The surface this binder covers, on an LmbE family protein from Actinomycetes, is a mixed one. Helices and loops meet around a recess lined with aromatic, acidic and small nonpolar side chains. The binder is a nanobody, a single antibody domain that reaches its target mostly through three loops, CDR1 to CDR3.

Target sequence: MAAQLLPIPTDWQTALVLVAHPDDPEYGMAAAVARWTGEGRRVVYALASSGERGIEGLSPAECGPLREAEQRASASIVGVDEVEFWGFPDSDIRNVPELRAKIAETVERFRPQVIVSLFGGPEWAPGMPNQRDHMEFAAAVLDAYDALESPPPWLFENGPAATHGVDVEDQIDTAVHALAAHDRYLSVLDPDTPVLDQARAQIEMATAPRTDDPHGHVAGFELKRGHTG

Starting binder sequence: EVQLVESGGGLVQPGGSLRLSCAASGYTIGISTMGWYRQAPGKGREFVAAISRGGSTKYADSVKGRFTISRDNSKNTVYLQMNSLRAEDTAVYYCAALNDALPGQIYWGQGTQVTVSS

Predicted starting complex, target first:
């Protein structure tokens, strides 16, 4: 039996979303981001790469700028005005001092109370492995956080072992459009399905009601650092 | 609505074979890693087999060499061929989908019963 999720803390103004590739915020986080920005909070996206190896048939030089533009369009839909791309290599992100320093510098510059990042464990479920870029990036986020002198109060990961949730029933359509903003990416991924239909199916699957709350759509997060309650 | 519907379960004698199917609707499996899991009475869910978007397979040690996972994206269906069945394979078998293109959100099917008994 799954335990009921705790609510995300509400006494904060700035969140920093740290992810590896374009579209990482959209499936598991963007509905929650839309809710937070709609409540008047500031959310900043920082991406390690531009996803430049993610579209078959395009060179990294062609793909990177395209996917950056899609991510910025997506961010705008959910009320995020600030999006950074750090230029670490897609498909080869490593937990190295350069990456950890970039994370620390970015955290100190924006001074968030909440960090939201990727699931870093080895498997989403037994036998369903996590991708290496996500594991390396998540480890770098945790290592950089642990080395900070004055770390933000809370660090969450969006992943399968959620401890906290955000009620997102009213933000599903916004999250669908945010994912659909990755137009060229989704068109190549599934060329036989209209982009908006692809996005709706994925967002509805990602936010499906939990067994213990069948009436609501929830974005789930695992508290990795800090305390709630 | 996204649905993963398993079929092909049933009663079979030790040493027998079954083929499970998982048909997806409202969801294109071609963008996912697909998997089979099982749950015996009083036990937790156990990994059986997975097949990546590109066709690479992984199996639990207990079924390796006896079970084969495959996919047919044109039919939006994933299969589990189970040979040389044993009593310990008795379980409800679940299909699962993990969207490879996005941070993992796993969708589970309803399950189909496999009973291996003499």
């Amino acid at each position: 039996m799954a335990a009921q999720l705790l609510p995300i803390p509400t006494d904060w103004q700035t969140a920093l979303v740290l992810v590896a590739h374009p579209d990482d915020p959209e499936y598991g986080m963007a509905a929650a981001v839309a809710r937070w920005t709609g409540e008047g909070r500031r959310v900043v996206y920082a991406l390690a790469s531009s996803g430049e190896r993610g579209i078959e048939g395009l060179s990294p030089a062609e793909c990177g700028p395209l996917r950056e533009a899609e991510q910025r369009a997506s961010a705008s839909i959910v009320g995020v005005d600030e999006v950074e791309f750090w230029g670490f290599p897609d498909s080869d992100i490593r937990n190295v001092p350069e990456l950890r320093a970039k994370i620390a510098e970015t955290v100190e510059r924006f001074r968030p109370q909440v960090i939201v990042s990727l699931f870093g464990g080895p498997e989403w479920a037994p036998g369903m492995p996590n991708q290496r870029d996500h594991m390396e990036f998540a480890a770098a986020v945790l290592d950089a956080y642990d080395a900070l002198e004055s770390p933000p109060p809370w660090l969450f990961e969006n992943g399968p072992a959620a401890t906290h949730g955000v009620d997102v029933e009213d933000q599903i359509d916004t999250a669908v459009h945010a994912l659909a903003a990755h137009d060229r990416y989704l068109s190549v991924l599934d060329p036989d399905t209209p982009v908006l239909d692809q996005a709706r199916a994925q967002i509805e699957m990602a936010t499906a009601p939990r067994t213990d709350d069948p009436h609501g759509h929830v974005a789930g997060f695992e508290l990795k650092r800090g305390h709630t309650g | 609505e996204v649905q993963l519907v398993e079929s092909g379960g049933g009663l079979v004698q030790p040493g027998g074979s079954l083929r499970l199917s998982c048909a997806a609707s409202g969801y294109t499996i071609g963008i996912s890693t697909m998997g089979w899991y099982r749950q015996a009475p009083g036990k937790g869910r156990e990994f059986v087999a997975a097949i990546s978007r590109g066709g690479s397979t992984k199996y639990a040690d207990s079924v390796k060499g006896r079970f084969t996972i495959s996919r047919d994206n044109s039919k939006n269906t994933v299969y589990l061929q189970m040979n040389s069945l044993r009593a310990e394979d008795t379980a409800v078998y679940y299909c699962a989908a993990l969207n490879d293109a996005l941070p993992g959100q796993i969708y589970w099917g309803q399950g189909t019963q496999v009973t291996v008994s003499s």

Residues are numbered sequentially along each chain. Every structure and every outcome below is computed, and none has been measured in a laboratory.

On the target, one loop runs from Trp124 through Met128 to Gln131. Facing it is a helix that includes Gln202, Met205 and Ala206. Tyr27, Asn158, Tyr185, Leu189 and Asp190 fill in the rest. In the starting design, the binder's CDR3 does most of the work: Leu98 lies against the target's Trp124 and Met128, Asn99 hydrogen-bonds to Gln202, and Tyr107 rests on Met205. From CDR1, the binder's own Tyr27 also meets Met205, while Thr28 hydrogen-bonds to Asp190.

Each design below changes the best design so far and is compared with it.

### G54D

This replacement puts an acidic side chain at a glycine in CDR2. It underperforms in silico by a wide margin, so the starting design stays in place. Gly54 has no lasting contact with the target, and the model cannot settle on where the Asp54 version sits. The contacts therefore don't explain the drop.

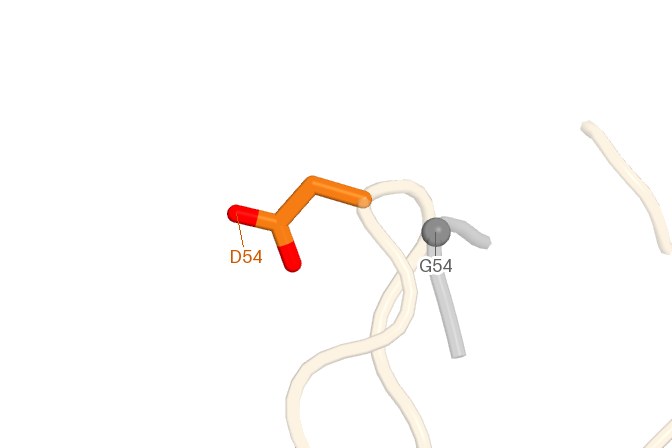
Close-up of G54D, with the old side chain in gray, the new one in orange and any target residues in blue, though none is close enough to be drawn. The close-ups each come from a single predicted structure, whose polar contacts are dashed; the discussion ignores those that don't recur across predictions.

### R53G + P103E + G104Y

One replacement is in CDR2 and two are in CDR3. The design falls far behind in the prediction and is not carried forward. Before the change, Pro103 rests on the target's Trp124, while Arg53 and Gly104 only graze Leu189 and Trp124. Afterward the binding position is uncertain. A charged Glu103 probably suits the face of Trp124 less well than proline does, but the three effects can't be separated.

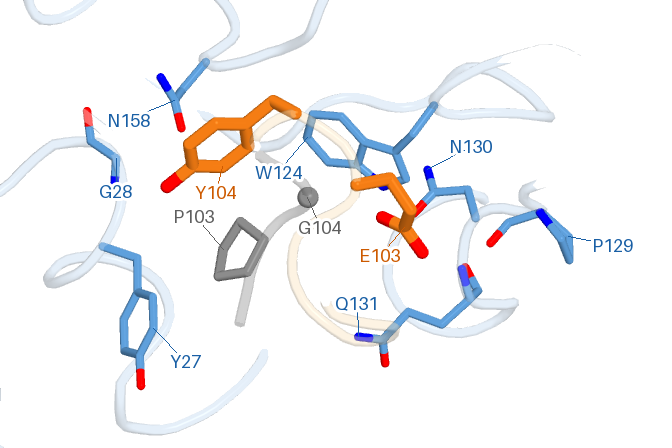
Close-up of P103E + G104Y laid onto the earlier design's pose, with the target's Tyr27, Gly28, Trp124, Pro129, Asn130, Gln131 and Asn158.

### R53T + L98G + A101M

Here CDR2 changes once and CDR3 twice. The design comes out ahead in the prediction and becomes the best design so far. Thr53 makes no lasting contact, and Gly98 gives up most of Leu98's hold on Trp124 and Met128. Met101, by contrast, now lies against the target's Tyr27, where Ala101 had only grazed Tyr185 and Leu189. That larger nonpolar contact may help, though no single replacement can claim the gain.

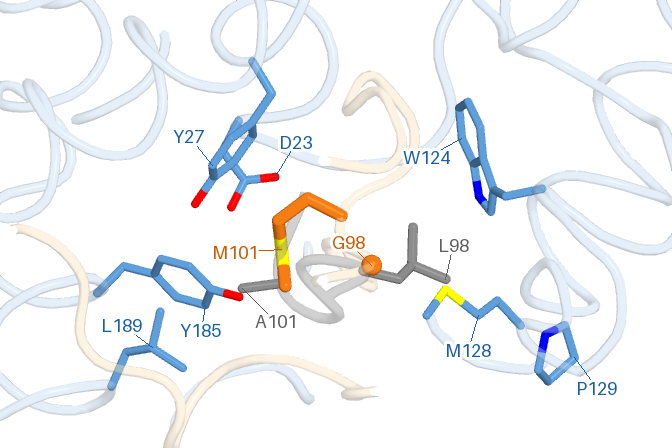
Close-up of L98G + A101M, with the target's Asp23, Tyr27, Trp124, Met128, Pro129, Tyr185 and Leu189.

### N99Q + M101K + Y107I

All three replacements are in CDR3. The design is predicted to destabilize the complex, and the best design so far is kept. Gln99 loses the hydrogen bond that Asn99 makes to the target's Gln202, and Lys101 trades contact with Tyr27 for faint touches on Gln131 and Tyr185. Ile107 still reaches Met205, but Thr28 no longer presses on Asp190. The lost polar and nonpolar contacts fit the result, without showing which matters most.

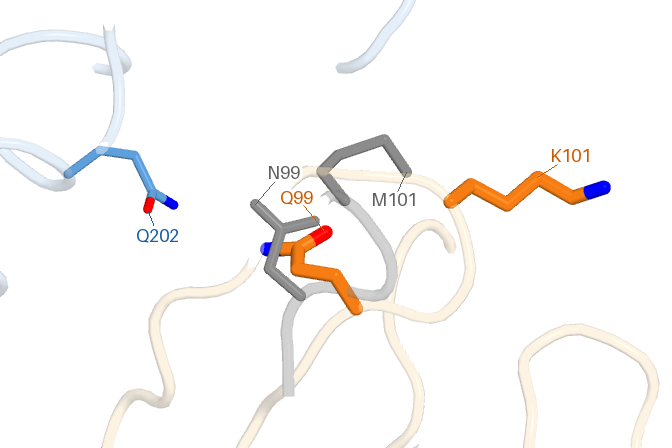
Close-up of N99Q + M101K, with the old binder laid onto the new pose and the target's Gln202.

### I31V + G98S + L102F

This design changes CDR1 once and CDR3 twice. It comes out level with the best design so far, which therefore stays. Val31 keeps the contact with the target's Leu189, and Ser98 meets Met128 more firmly than Gly98 does. Phe102 swaps Leu102's contacts with Asp24 and His134 for others with Tyr27 and Ala206. One nonpolar side chain replaces another at two of the positions, which may be why little changes overall.

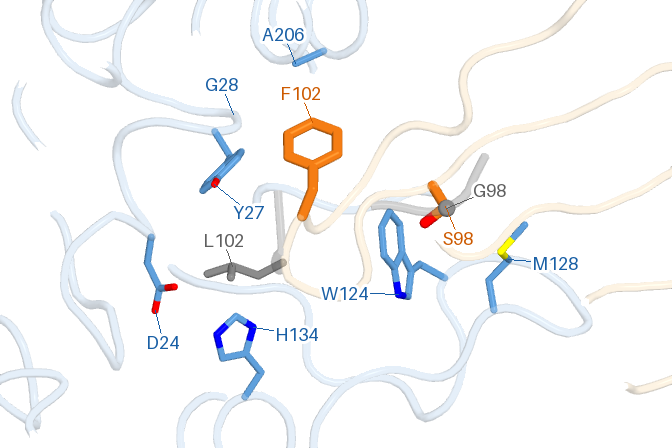
Close-up of G98S + L102F, with the target's Asp24, Tyr27, Gly28, Trp124, Met128, His134 and Ala206.

### L102V + G104W + Y107L

Three CDR3 residues change together. The design underperforms in silico by a large margin and is set aside. Yet Trp104 gains contacts with the target's Trp124, His134 and Gly159, plus a hydrogen bond to Asn158. Val102 moves to Tyr27, Leu107 keeps Met205, and the framework residue Val2 loses its contact with Met205. The added contacts don't explain the drop. Bulk in place of glycine may strain the loop, but this design can't isolate that effect.

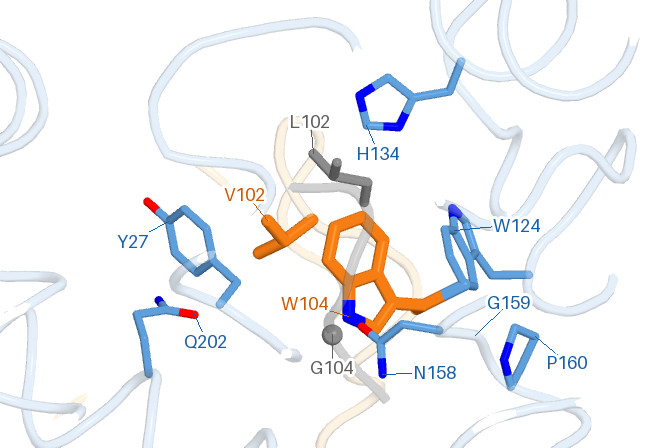
Close-up of L102V + G104W, with the target's Tyr27, Trp124, His134, Asn158, Gly159, Pro160 and Gln202.

### P103G

A single CDR3 proline becomes glycine. The design outperforms the previous best in silico and takes its place. Pro103 had been resting on the target's Gly28. Gly103 makes only light touches, spread over Tyr27, Gly28, Trp124, Asn158 and Gly159. The contacts alone don't account for the gain, but a small, flexible residue may let the loop fit more easily.

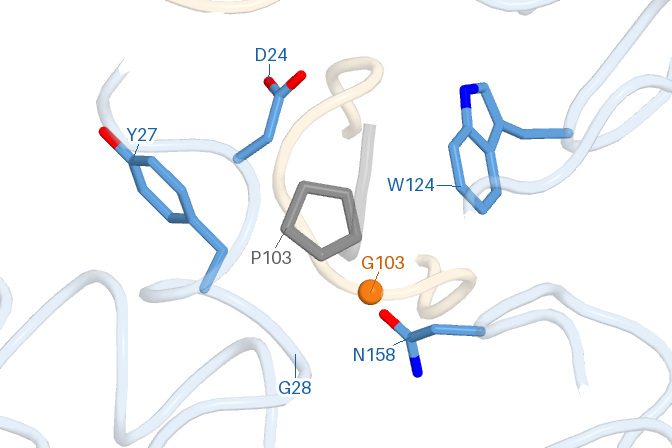
Close-up of P103G, with the target's Asp24, Tyr27, Gly28, Trp124 and Asn158.

### G104M + I106F

Two larger side chains enter CDR3. The design lands far behind in the prediction, leaving the best design so far unchanged. Gly104 had touched Trp124, Gly159 and Pro160 lightly, and Ile106 had lain against Ala125 and Met128. With both replaced, the model finds no dependable placement for the binder. Extra size may be hard to fit here, though the two changes can't be told apart.

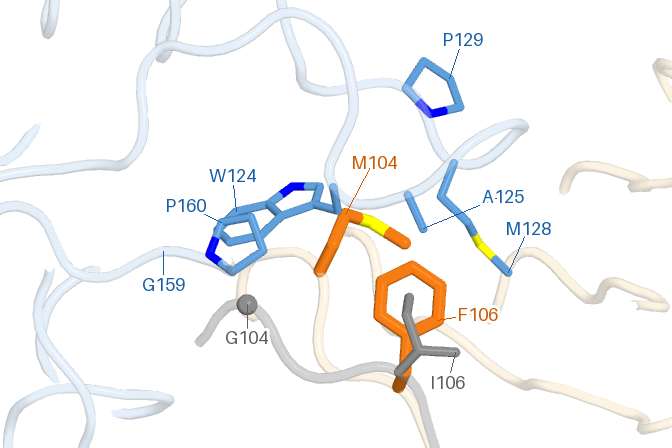
Close-up of G104M + I106F laid onto the earlier design's pose, with the target's Trp124, Ala125, Met128, Pro129, Gly159 and Pro160.

### L102K

A nonpolar CDR3 side chain becomes a positively charged one. This replacement is predicted to stabilize the complex, and the design becomes the best so far. Leu102 had rested on Met205. Lys102 forms a salt bridge with the target's Asp23, lies along Tyr27 and hydrogen-bonds to Tyr185. The backbone of Gly104 now bonds to Asn158, and Gln105 bonds to the backbone of Met205. Some contacts from Thr33, Met101 and Ile106 disappear. A positive charge near an acidic residue is a likely reason for the gain.

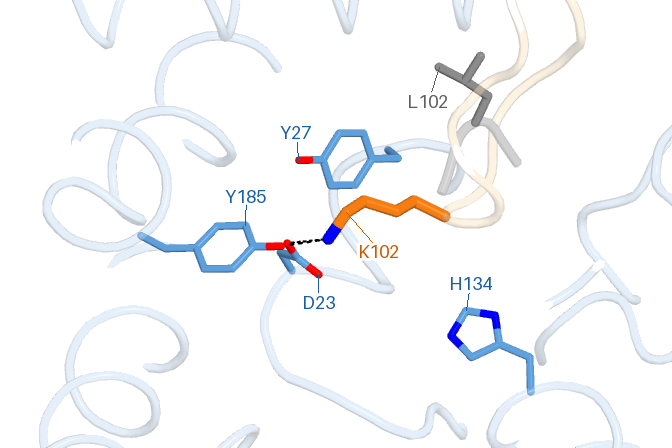
Close-up of L102K, with the old binder laid onto the new pose and the target's Asp23, Tyr27, His134 and Tyr185.

### G104S

The CDR3 glycine gains a small polar side chain. The design comes out behind in the prediction, and the best design so far remains Gly104. The backbone hydrogen bond from position 104 to the target's Asn158 is gone, and Ser104 only skims Trp124. Ile31 regains Leu189 and Ile106 regains Ala125, evidently without making up the difference. The lost hydrogen bond is a plausible cause.

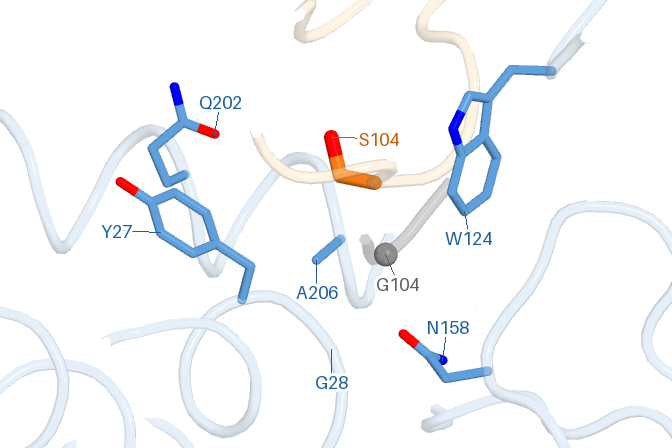
Close-up of G104S, with the target's Tyr27, Gly28, Trp124, Asn158, Gln202 and Ala206.

### G98N + M101A

Both replacements are in CDR3, and the second restores the starting residue. The design outperforms its predecessor in silico and becomes the best so far. Asn98 lies against the target's Trp124 and Met128, which Gly98 hardly reached. Ala101 keeps contact with Asn130 but loses Met101's contact with Pro129 and backbone hydrogen bond to Gln131. Elsewhere, Asn99 again bonds to Gln202. Asn98's added contact may help, but the pair can't be credited separately.

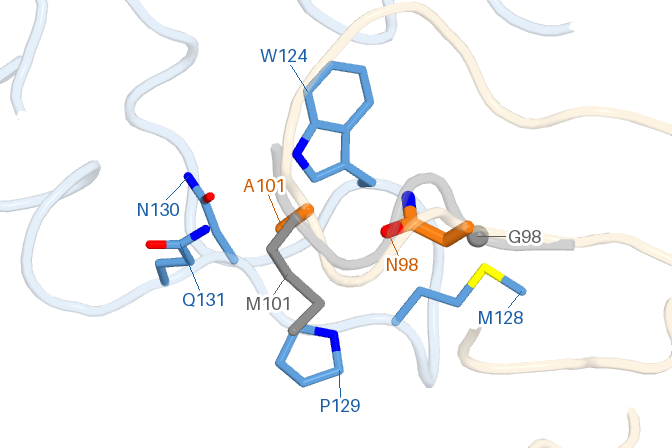
Close-up of G98N + M101A, with the target's Trp124, Met128, Pro129, Asn130 and Gln131.

### K102L + G103Q + Q105L

Three neighboring CDR3 residues change. The design is predicted to destabilize the complex strongly and is not kept. Leu102 still meets Tyr27 but loses the hydrogen bond to the target's Tyr185. Gln105 had bonded to Arg210 and to the backbone of Met205, Ala206 and Ala208. Leu105 instead meets Trp124 and Gly159. Val2 also loses its backbone bond to Glu204. Nonpolar leucines can't replace those side-chain hydrogen bonds, which probably contributes.

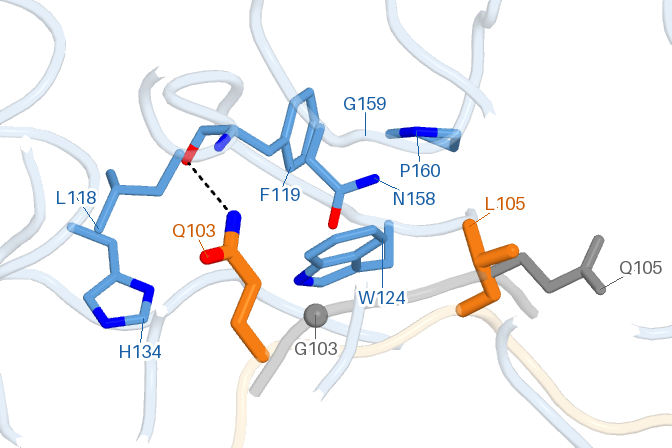
Close-up of G103Q + Q105L, with the target's Leu118, Phe119, Trp124, His134, Asn158, Gly159 and Pro160.

### A96P + N99S + G104L

Again, all three replacements are in CDR3. The design comes out far behind in the prediction, and the best design so far stands. Ser99 loses the hydrogen bond to the target's Gln202, and Leu104 loses the backbone bond to Asn158 while gaining contact with Tyr27 and Gly28. Lys102 picks up salt bridges with Asp23 and Asp24, but they don't rescue the design. The two lost hydrogen bonds may matter, while the part played by Pro96 is unclear.

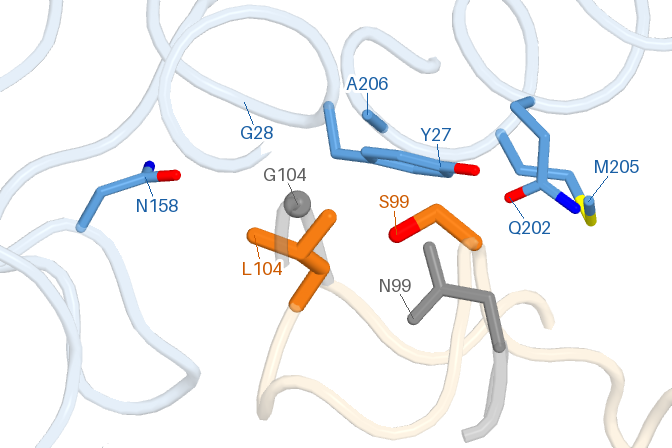
Close-up of N99S + G104L, with the target's Tyr27, Gly28, Asn158, Gln202, Met205 and Ala206.

### Y27S + G103F + Y107G

One CDR1 tyrosine and two CDR3 residues change. The design underperforms in silico by a wide margin and is dropped. Both binder tyrosines, Tyr27 and Tyr107, had covered the target's Met205. Ser27 turns to Asp190, and Gly107 has no lasting contact. Phe103 gains many neighbors, including Trp124 and His134, but the whole binder shifts. Losing two large aromatic side chains over Met205 is a likely contributor.

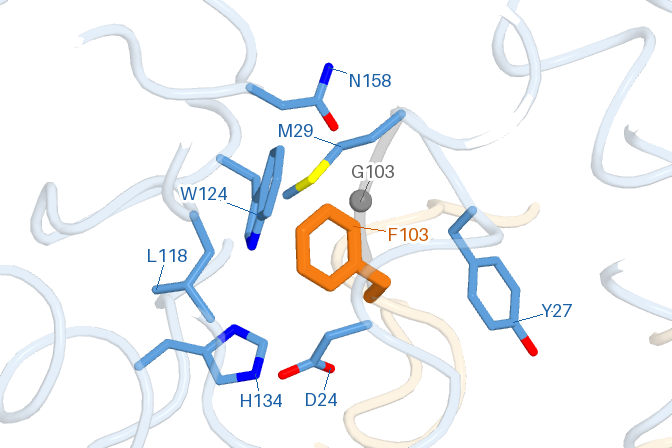
Close-up of G103F, with the target's Asp24, Tyr27, Met29, Leu118, Trp124, His134 and Asn158.

### K102L + Q105L

This pair appeared earlier alongside G103Q, and here Gly103 stays. The design still falls far behind in the prediction, so Lys102 and Gln105 remain. Leu102 meets the target's Tyr27, Leu189 and Gln202 but loses the bond to Tyr185. Leu105 keeps only Ala206, without Gln105's hydrogen bonds. The large drop thus doesn't require G103Q. Lost polar contacts are again the likeliest reason, with the two leucines' shares unresolved.

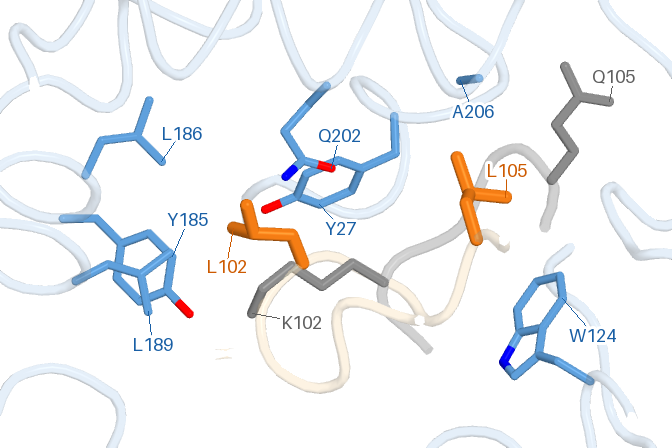
Close-up of K102L + Q105L, with the target's Tyr27, Trp124, Tyr185, Leu186, Leu189, Gln202 and Ala206.

### G104S, with Asn98 and Ala101 in place

The same glycine is replaced by serine, now in the newer background. The design comes out behind in the prediction, and Gly104 is kept. Once more the backbone bond to the target's Asn158 disappears, leaving light touches on Tyr27, Trp124 and Ala206. Lys102 gains a salt bridge with Asp23 but sits near the binder's own Arg67, a like charge. The missing backbone bond remains a reasonable explanation.

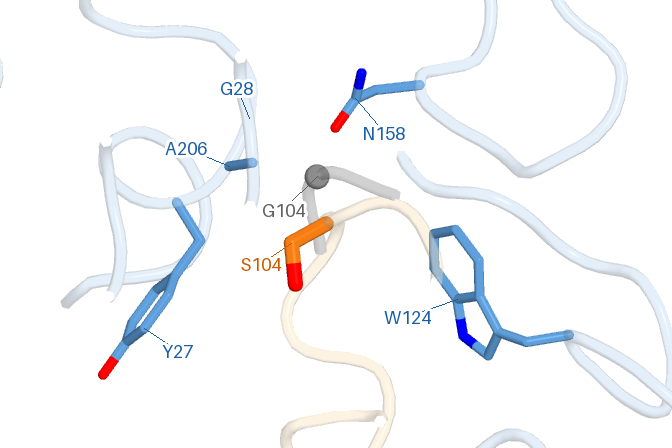
Close-up of G104S in the newer background, with the target's Tyr27, Gly28, Trp124, Asn158 and Ala206.

### The best design overall

The best design overall is the one that gained G98N + M101A. It differs from the start by R53T, L98N, L102K and P103G, and is predicted to be far better.

Final binder sequence: EVQLVESGGGLVQPGGSLRLSCAASGYTIGISTMGWYRQAPGKGREFVAAISTGGSTKYADSVKGRFTISRDNSKNTVYLQMNSLRAEDTAVYYCAANNDAKGGQIYWGQGTQVTVSS

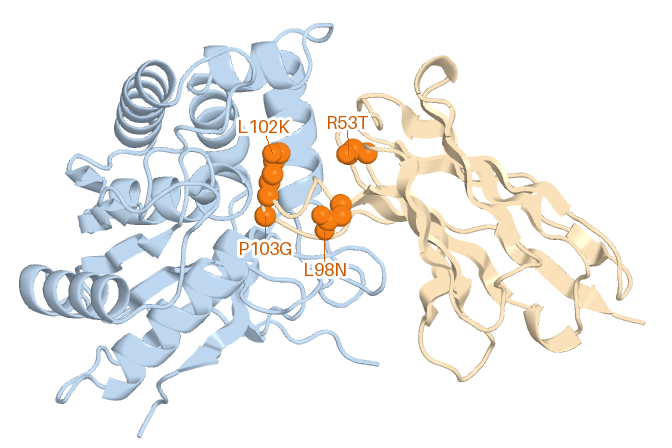
The whole final complex, with the target in pale blue, the binder in pale orange and the side chains that differ from the start as orange spheres.

### What this target wants from a binder

The predictions favor a CDR3 that combines compact turns with well-placed polar groups. Position 104 is the clearest case: glycine beats serine in two separate backgrounds, and every design with a larger residue there also loses ground. At 103, glycine beats proline on its own, and the designs carrying Glu, Gln or Phe all fall behind, though always with other changes.

Position 102 favors lysine over leucine, near the target's Asp23, Tyr27 and Tyr185. Gln105 appears valuable for its hydrogen bonds around Met205 to Arg210, but its replacement was tried only together with K102L. Asn99 suits Gln202, and neither Gln nor Ser kept that bond, again in combined designs. Asn98 looks favorable against Trp124 and Met128, with less certainty.

Around Met205, the predictions favor keeping the binder's Tyr27 and Tyr107 as broad aromatic cover. Near Leu189, a nonpolar residue at position 31 is enough, since Ile and Val come out level within a combined design. The things to avoid are bulk at 103 and 104, leucines in place of the polar side chains at 102 and 105, and an acidic residue at 54, where the penalty is large but its cause is unknown.